The target is a DUF1653 domain-containing protein from an Anaerolineae bacterium, or possibly one domain of it. The site lies mostly on β-strands and presents backbone groups, aromatic rings and charged side chains.

Target sequence: MNEQPEPIQMLERRFNLFPARFTWRGRVYHVDAVNECKTMSGRFDSHGMHHYWVRSDGQLLHLCEVFPRNDWLIYRDSQE

Starting nanobody (VHH): EVQLVESGGGVVQPGGSLRLSCAASGFTFSRYSMYWYRQAAGIERELIASITSRGSIAYVDSVKGRFTISRDNSENTMYLQMNSLRAEDTGLYYCAARRGPVLVPLFDDDVDYWGQGTLVTVSS

Predicted starting complex, target first:
């Protein structure tokens, strides 16, 4: 039921922090705003995740940065 | 008519403190996220701190631990306490507002309202 998150390629960050532009499934997405941000880490700093709920072209998208390798993911969370 | 009016800017020595205020009118303050930006001469205006309509707070790394954003919804006012000021903090400080609980508007055209700015100069 829950789909696994998909990898994305982060192209640009704003203010050295927030996701601003990325590719997903061959398309370029431009982020207009970060609506929410949540850091999920245990007691090990090298095993954390930063969740971002971002607005892009009228859509709310759920992105995640996974440490320590700085892999970026998108969650397909729109359930009907 | 919407107004955002900044105050509290001035000249201060390095290591000093200033407290900025942003008085808001013309909208339902409690429903808006509020932001401080600063602009040094010759560079793009940058976000430095945010406080959402739901109370969530973010800072950029260059001000973390030195600046504190707060808001008082009963007074329709946002504040920025600036401590341990440095020369690189010199610039024009803008108050900004956006409806809804938006932590970071990434570009200026996603901000609903801007103030005119208050000047902070950090020099000996």
């Amino acid at each position: 039921m829950n789909e696994q998150p998909e990898p994305i390629q982060m192209l640009e960050r704003r203010f050295n922090l927030f996701p601003a532009r990325f590719t997903w499934r061959g398309r370029v997405y431009h982020v207009d705003a970060v609506n929410e941000c949540k850091t999920m880490s245990g007691r090990f700093d090298s095993h954390g995740m930063h969740h971002y709920w971002v607005r892009s072209d009228g859509q709310l998208l759920h992105l995640c940065e996974v440490f320590p390798r700085n892999d970026w993911l998108i969650y397909r969370d729109s359930q009907e | 008519e919407v107004q955002l009016v900044e105050s509290g800017g001035g000249v201060v020595q390095p290591g000093g403190s200033l407290r900025l205020s942003c008085a808001a009118s013309g909208f339902t303050f409690s429903r808006y996220s509020m932001y401080w930006y600063r602009q040094a001469a010759g560079i793009e205006r940058e976000l430095i701190a945010s406080i959402t309509s739901r109370g969530s707070i973010a800072y950029v790394d260059s001000v973390k631990g030195r600046f504190t954003i707060s808001r008082d919804n009963s007074e329709n006012t946002m504040y920025l306490q600036m401590n341990s000021l440095r020369a690189e903090d010199t610039g024009l400080y803008y108050c900004a507002a956006r409806r809804g609980p938006v932590l970071v508007p990434l570009f200026d055209d996603d901000v609903d309202y801007w103030g005119q700015g208050t000047l902070v100069t950090v020099s000996s």

Every structure and change in binding described here was computed, and none was measured in the lab. Numbering runs sequentially along each chain, without an antibody scheme.

In the starting model, the binder's CDR3 loop ran along a target strand, with L103, V104 and L106 making backbone hydrogen bonds to it. From the binder's framework, E44 formed a salt bridge with target R14, and L47 rested against target F15. Each variant was built on the best design so far, the current lead.

With D110I, predicted binding improved. The aspartate in CDR3 had only grazed target D32, whereas isoleucine packed against it, and binder F107 gained contact with that residue too. Removing a negative charge beside another probably let the surfaces settle together. This variant became the current lead.

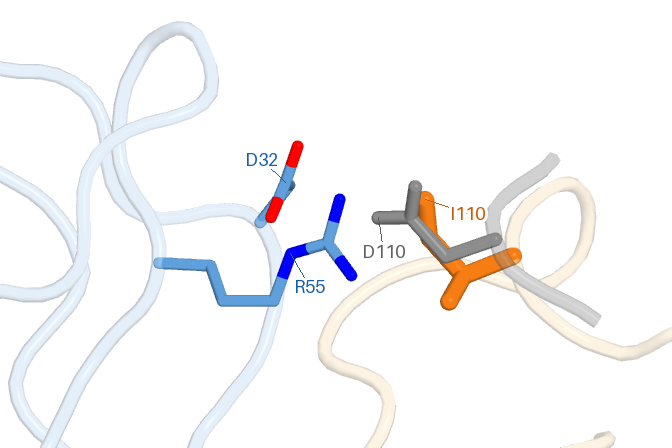
D110I near target D32 and R55, with the old side chain in gray, the new one in orange and target residues in blue. These views use one predicted model apiece and draw its polar contacts as dashes; the text counts only contacts that most of the models share.

Engineered into the current lead, R31S left modelled binding about the same. Neither arginine nor serine made lasting contact with the target from this CDR1 position, which may be why losing the charge mattered so little. The edit was not kept.

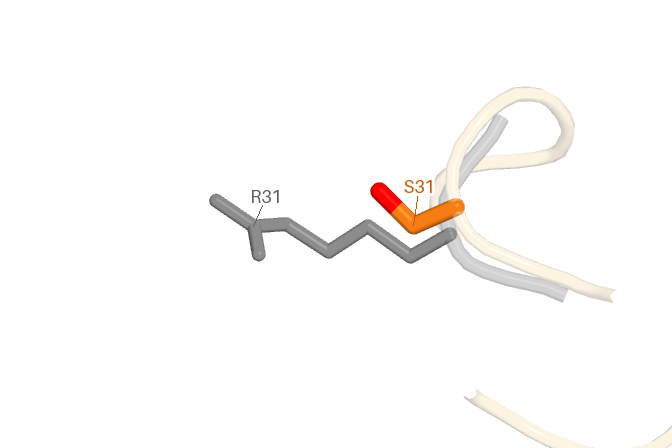
R31S, with no target residue close enough to draw.

The V104L variant was predicted to bind far worse. Valine in CDR3 had nestled against target F15, F18 and V34 while pairing with the V34 backbone. Leucine is just as hydrophobic but longer and branched farther out, so it may not have fitted. The variant could not be placed reliably, leaving that explanation untested, and valine stayed.

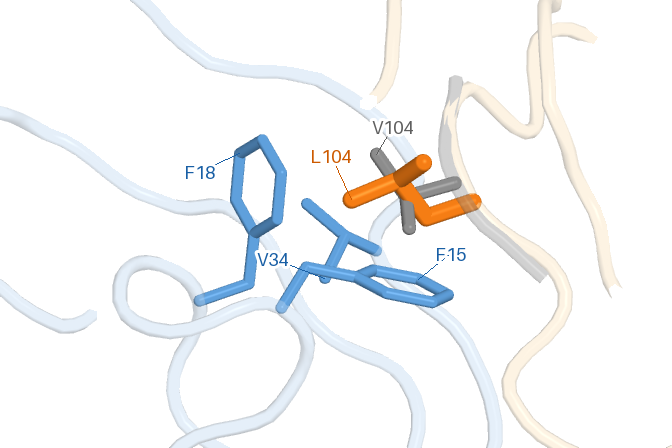
V104L beside target F15, F18 and V34.

Versus the current lead, L103D bound far worse in the prediction. Leucine had lain against target E36 and C37, with backbone hydrogen bonds to target V34 and N35. No trustworthy pose emerged for aspartate, but it plausibly gave up hydrophobic contact and brought a like charge near E36. The edit was dropped.

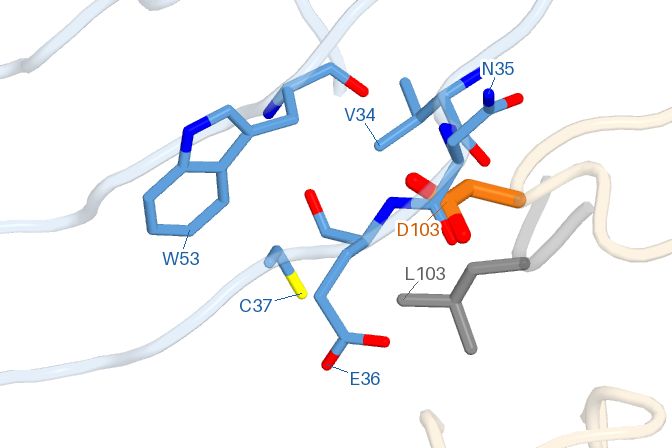
L103D laid onto the earlier design's pose, with target V34, N35, E36, C37 and W53.

Computed binding after P105V deteriorated sharply. This CDR3 proline had merely brushed target F15 and D32, and the variant had no dependable pose, so contacts did not explain the loss. Proline restricts the backbone and may have held its neighbours in position. It was retained.

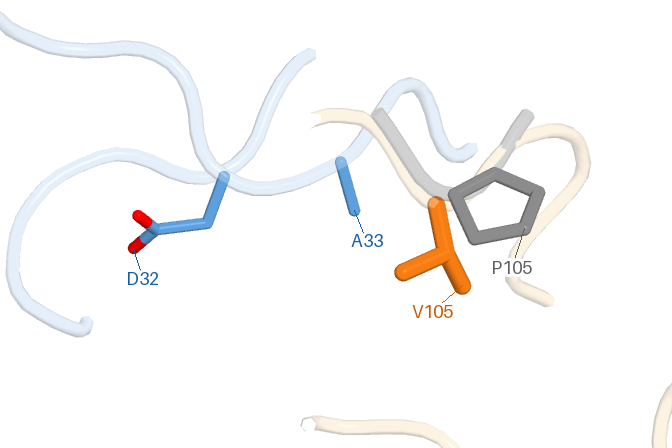
P105V near target D32 and A33.

As for F107W, predicted binding improved. Tryptophan kept the phenylalanine's packing against target R14 and D32 and added a hydrogen bond to the backbone of target V31. Its ring NH is a donor that phenylalanine lacks, and the gain apparently outweighed the loss of hydrogen bonds from binder S56 to target E36 and from binder L103 to target N35. F107W joined D110I in the current lead.

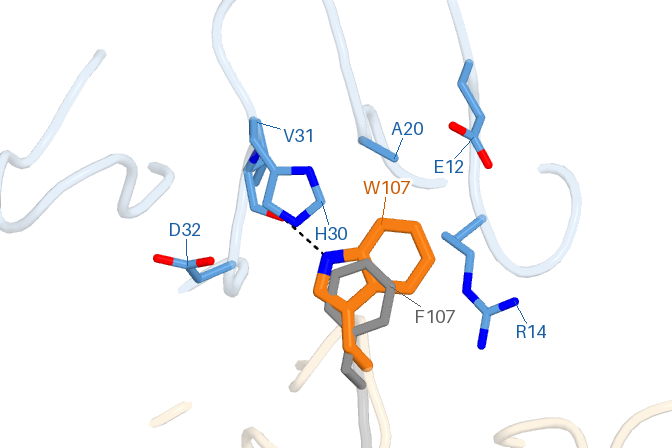
F107W among target E12, R14, A20, H30, V31 and D32.

Introduced into the current lead, P105F loosened modelled binding. Phenylalanine skimmed target F15, D32 and A33, just as proline had. Binder L106 gained contact with target F15, but framework E46 and L47 lost theirs, and binder E44 lost its salt bridge to target R14. A change in loop shape may have shifted the framework, and the edit was discarded.

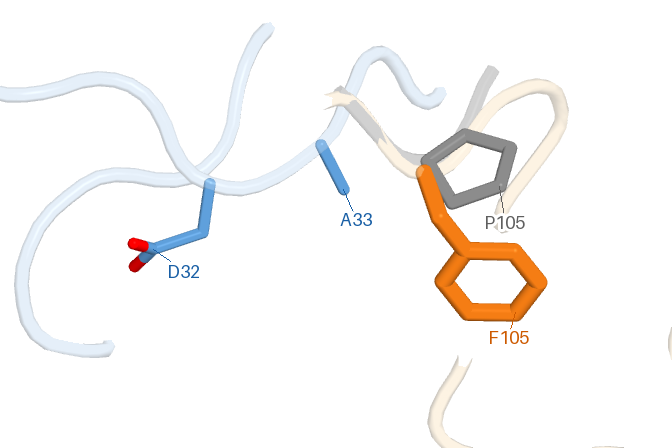
P105F near target D32 and A33.

The L106I variant was expected to bind about equally well. Isoleucine preserved the backbone hydrogen bonds to target R14 and D32 and most of leucine's packing, trading target F18 for A33 and V34. Elsewhere, binder S56 regained its bond to target E36, and binder W107 exchanged target D32 for E12. An aliphatic side chain of the same size seemed acceptable, but the lead kept leucine.

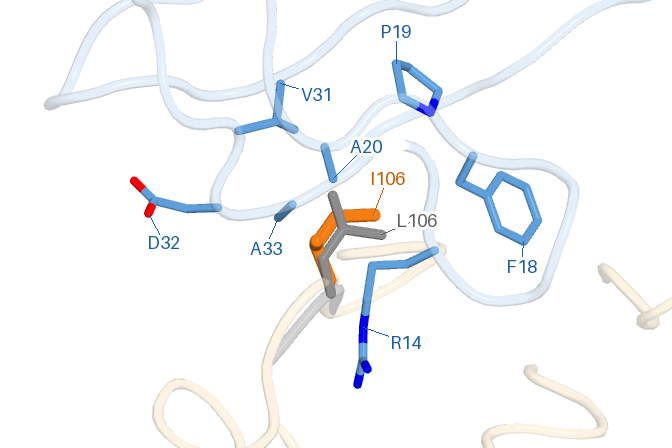
L106I among target R14, F18, P19, A20, V31, D32 and A33.

Against the current lead, L103F was computed to bind worse. The backbone bond to target V34 survived, while side-chain contact moved from target E36 to N35 and C37. A flat, rigid ring may have suited this stretch of strand less well than leucine, which stayed.

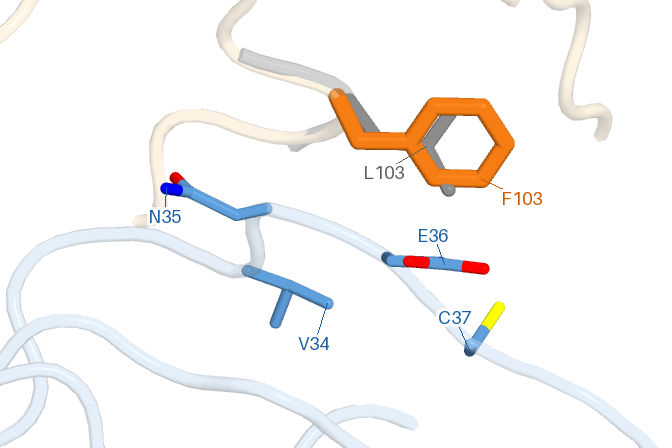
L103F along target V34, N35, E36 and C37.

Predicted binding after V104W fell steeply. Tryptophan still touched target F15 and F18 and paired with the V34 backbone, but it no longer packed against V34, and binder E46 and L47 came away from target F15. The large ring probably propped the surfaces apart. The lead was unchanged.

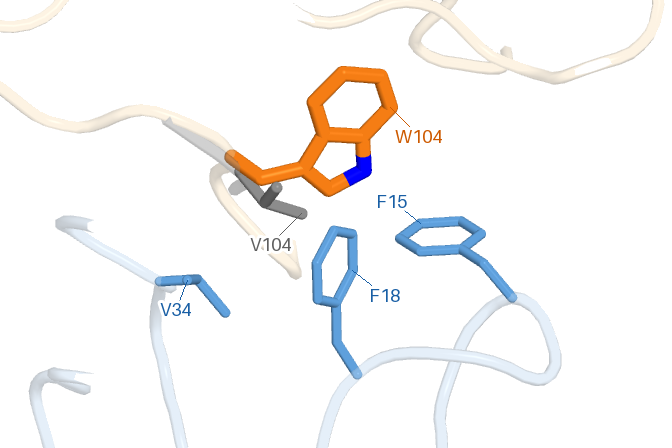
V104W beside target F15, F18 and V34.

In the case of A58V, modelled binding improved. Alanine in CDR2 had made no consistent contact with the target, while valine reached target F18. Its extra methyl groups likely extended the hydrophobic patch around a ring that binder V104 already touched. A58V was carried forward with D110I and F107W.

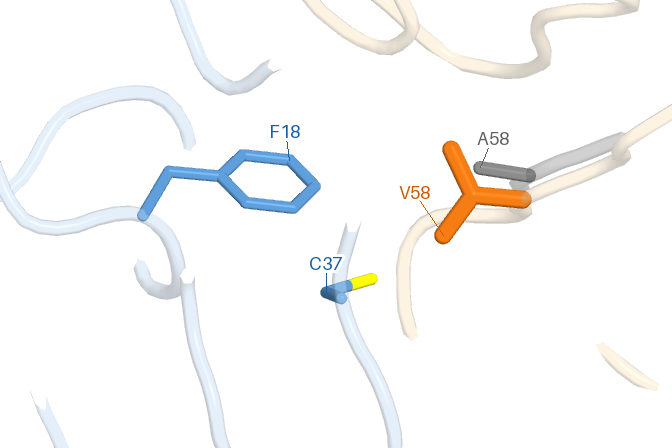
A58V near target F18 and C37.

Built into the current lead, V102T roughly preserved predicted binding. Valine and threonine both made only glancing contact with target A33, V34 and N35, though binder I110 picked up contact with target A33. The two side chains have similar shapes, and a hydroxyl seemed to matter little at this fringe of the interface. The edit was not adopted.

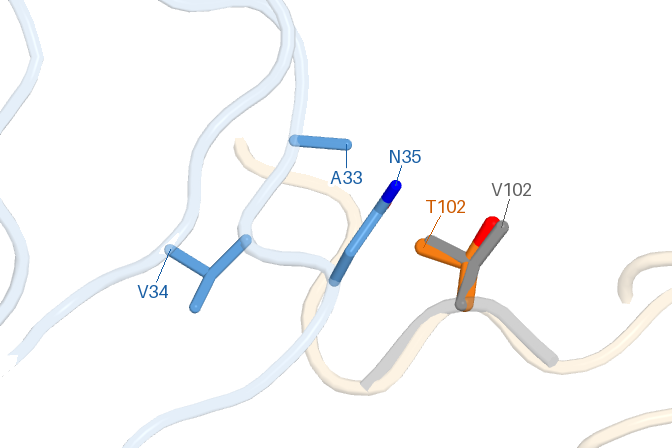
V102T near target A33, V34 and N35.

The L103F variant, remade on the lead carrying A58V, was predicted to bind far worse. Phenylalanine kept the backbone bond and lay against target V34, N35 and C37, but again gave up leucine's contact with target E36. Touching more residues did not appear to mean a better fit, and the contacts left the larger penalty unexplained. Leucine stayed.

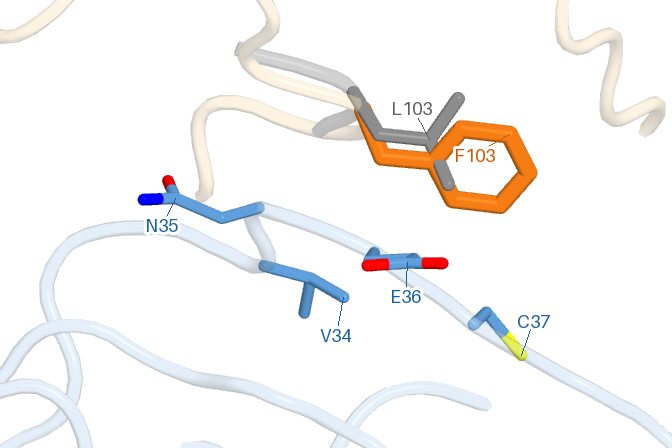
L103F beside target V34, N35, E36 and C37.

Compared with the current lead, V104F bound far worse in the model and was rejected. Like tryptophan, phenylalanine kept the backbone bond to target V34 but lost the packing against it. Binder E46, V58 and L103 also lost contact with target F15, F18 and C37, respectively. All the replacements tried here were larger than valine, suggesting a tight space.

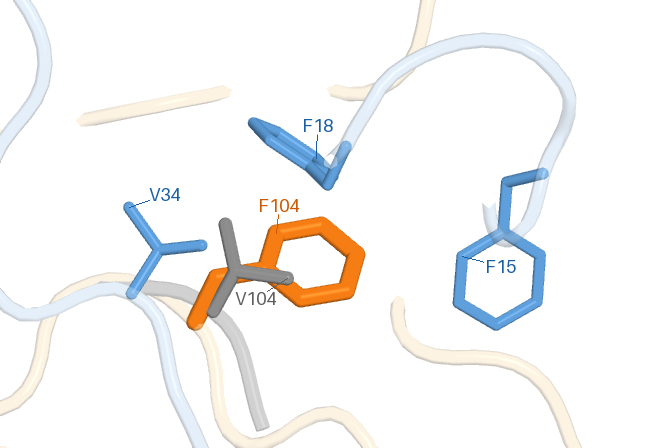
V104F beside target F15, F18 and V34.

Computed binding after W107D deteriorated badly. Aspartate touched target D32 and paired with its backbone, but lost tryptophan's packing against target R14 and A20 and its bond to target V31. Despite gains at binder L103 and I110, the binder's E44 salt bridge disappeared, and its E46 and V104 left target F15. Removing a broad ring and placing an acid beside D32 probably both hurt, and tryptophan was retained.

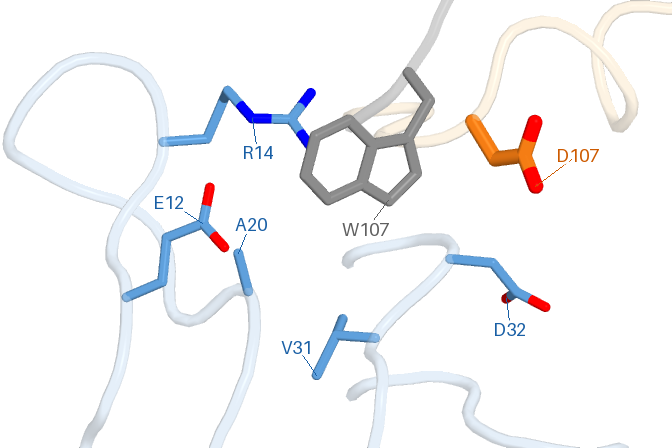
W107D among target E12, R14, A20, V31 and D32.

With P105L, predicted binding suffered. Leucine made the same faint contacts as proline, but its neighbours rearranged: binder L106 gained target F15 as binder V104 lost it, and binder W107 lost target A20. A restored backbone bond from binder L103 to target N35 apparently did not compensate. The edit was set aside.

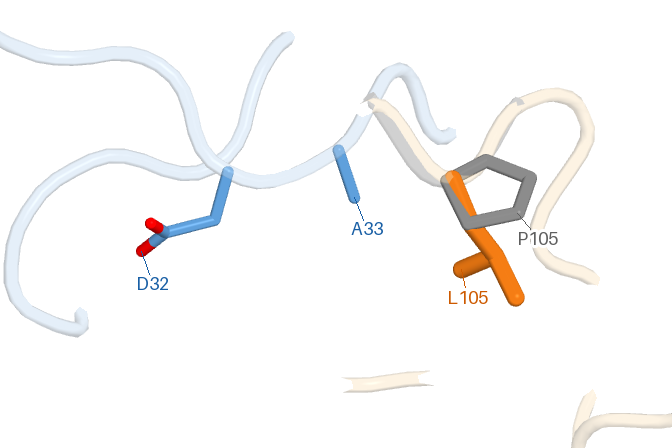
P105L near target D32 and A33.

Tried again in the current lead, P105V weakened modelled binding and was not kept. This time a pose was available, and valine hardly engaged the target. As with P105L, binder V104 lost target F15 while binder L106 gained it, and binder L103 bonded to target N35. That shared pattern suggested that proline's job was to shape the loop.

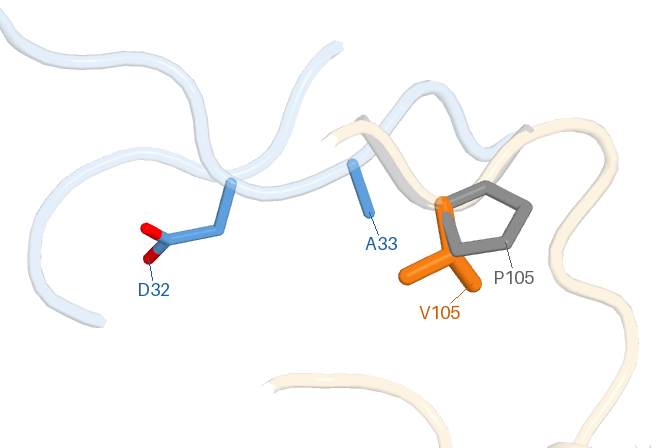
P105V beside target D32 and A33.

Versus the current lead, L106G was predicted to bind far worse. Leucine had touched target R14, F18, A20, V31, D32 and A33, and with glycine no reliable complex emerged. Glycine can still make backbone hydrogen bonds, so lost packing and a floppier loop were the likelier causes. Leucine remained.

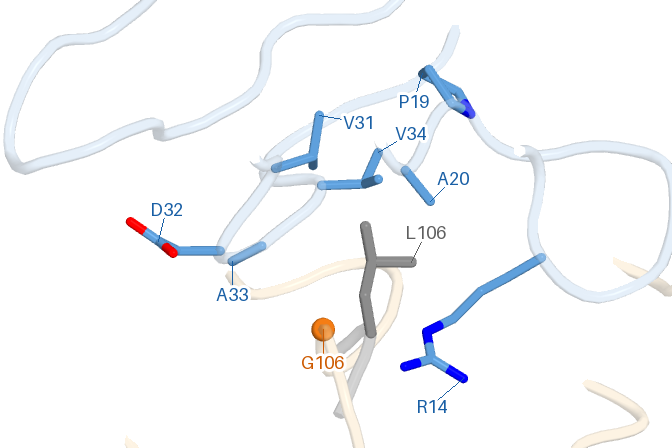
L106G among target R14, P19, A20, V31, D32, A33 and V34.

The best design overall was A58V+F107W+D110I. Its predicted binding was far better than that of the start, with moderate confidence in the modelled interface.

Final sequence: EVQLVESGGGVVQPGGSLRLSCAASGFTFSRYSMYWYRQAAGIERELIASITSRGSIVYVDSVKGRFTISRDNSENTMYLQMNSLRAEDTGLYYCAARRGPVLVPLWDDIVDYWGQGTLVTVSS

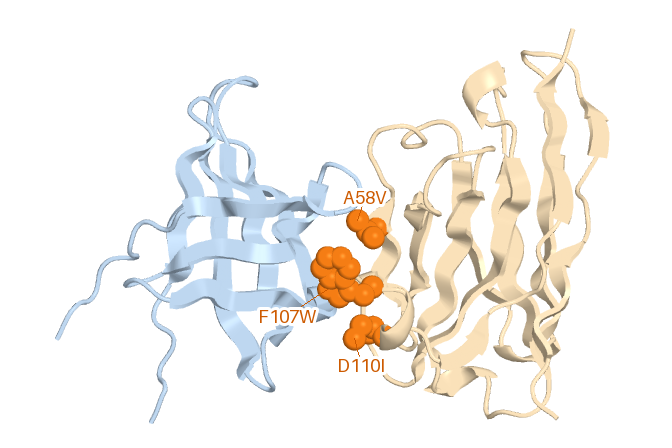
The final complex, with the target in pale blue, the binder in pale orange and the side chains changed by A58V+F107W+D110I as orange spheres.

For this target, the predictions favored a CDR3 that paired its backbone with target D32 and V34 and covered the adjoining surface with closely fitting side chains. On the binder, that meant leucine at 103, compact valine at 104, proline at 105, leucine or isoleucine at 106, and tryptophan at 107 to combine packing with a hydrogen bond. Around that core, they favored binder V58 against target F18 and binder I110 against target D32, with framework E44 paired to target R14 and framework E46 and L47 on target F15. Binder positions 31 and 102 tolerated the edits tried.

The predictions argued against acidic side chains at binder positions 103, 107 and 110, all near acidic target residues. They also disfavored an aromatic ring at 103, extra bulk at 104, replacing the proline at 105 and removing the side chain at 106.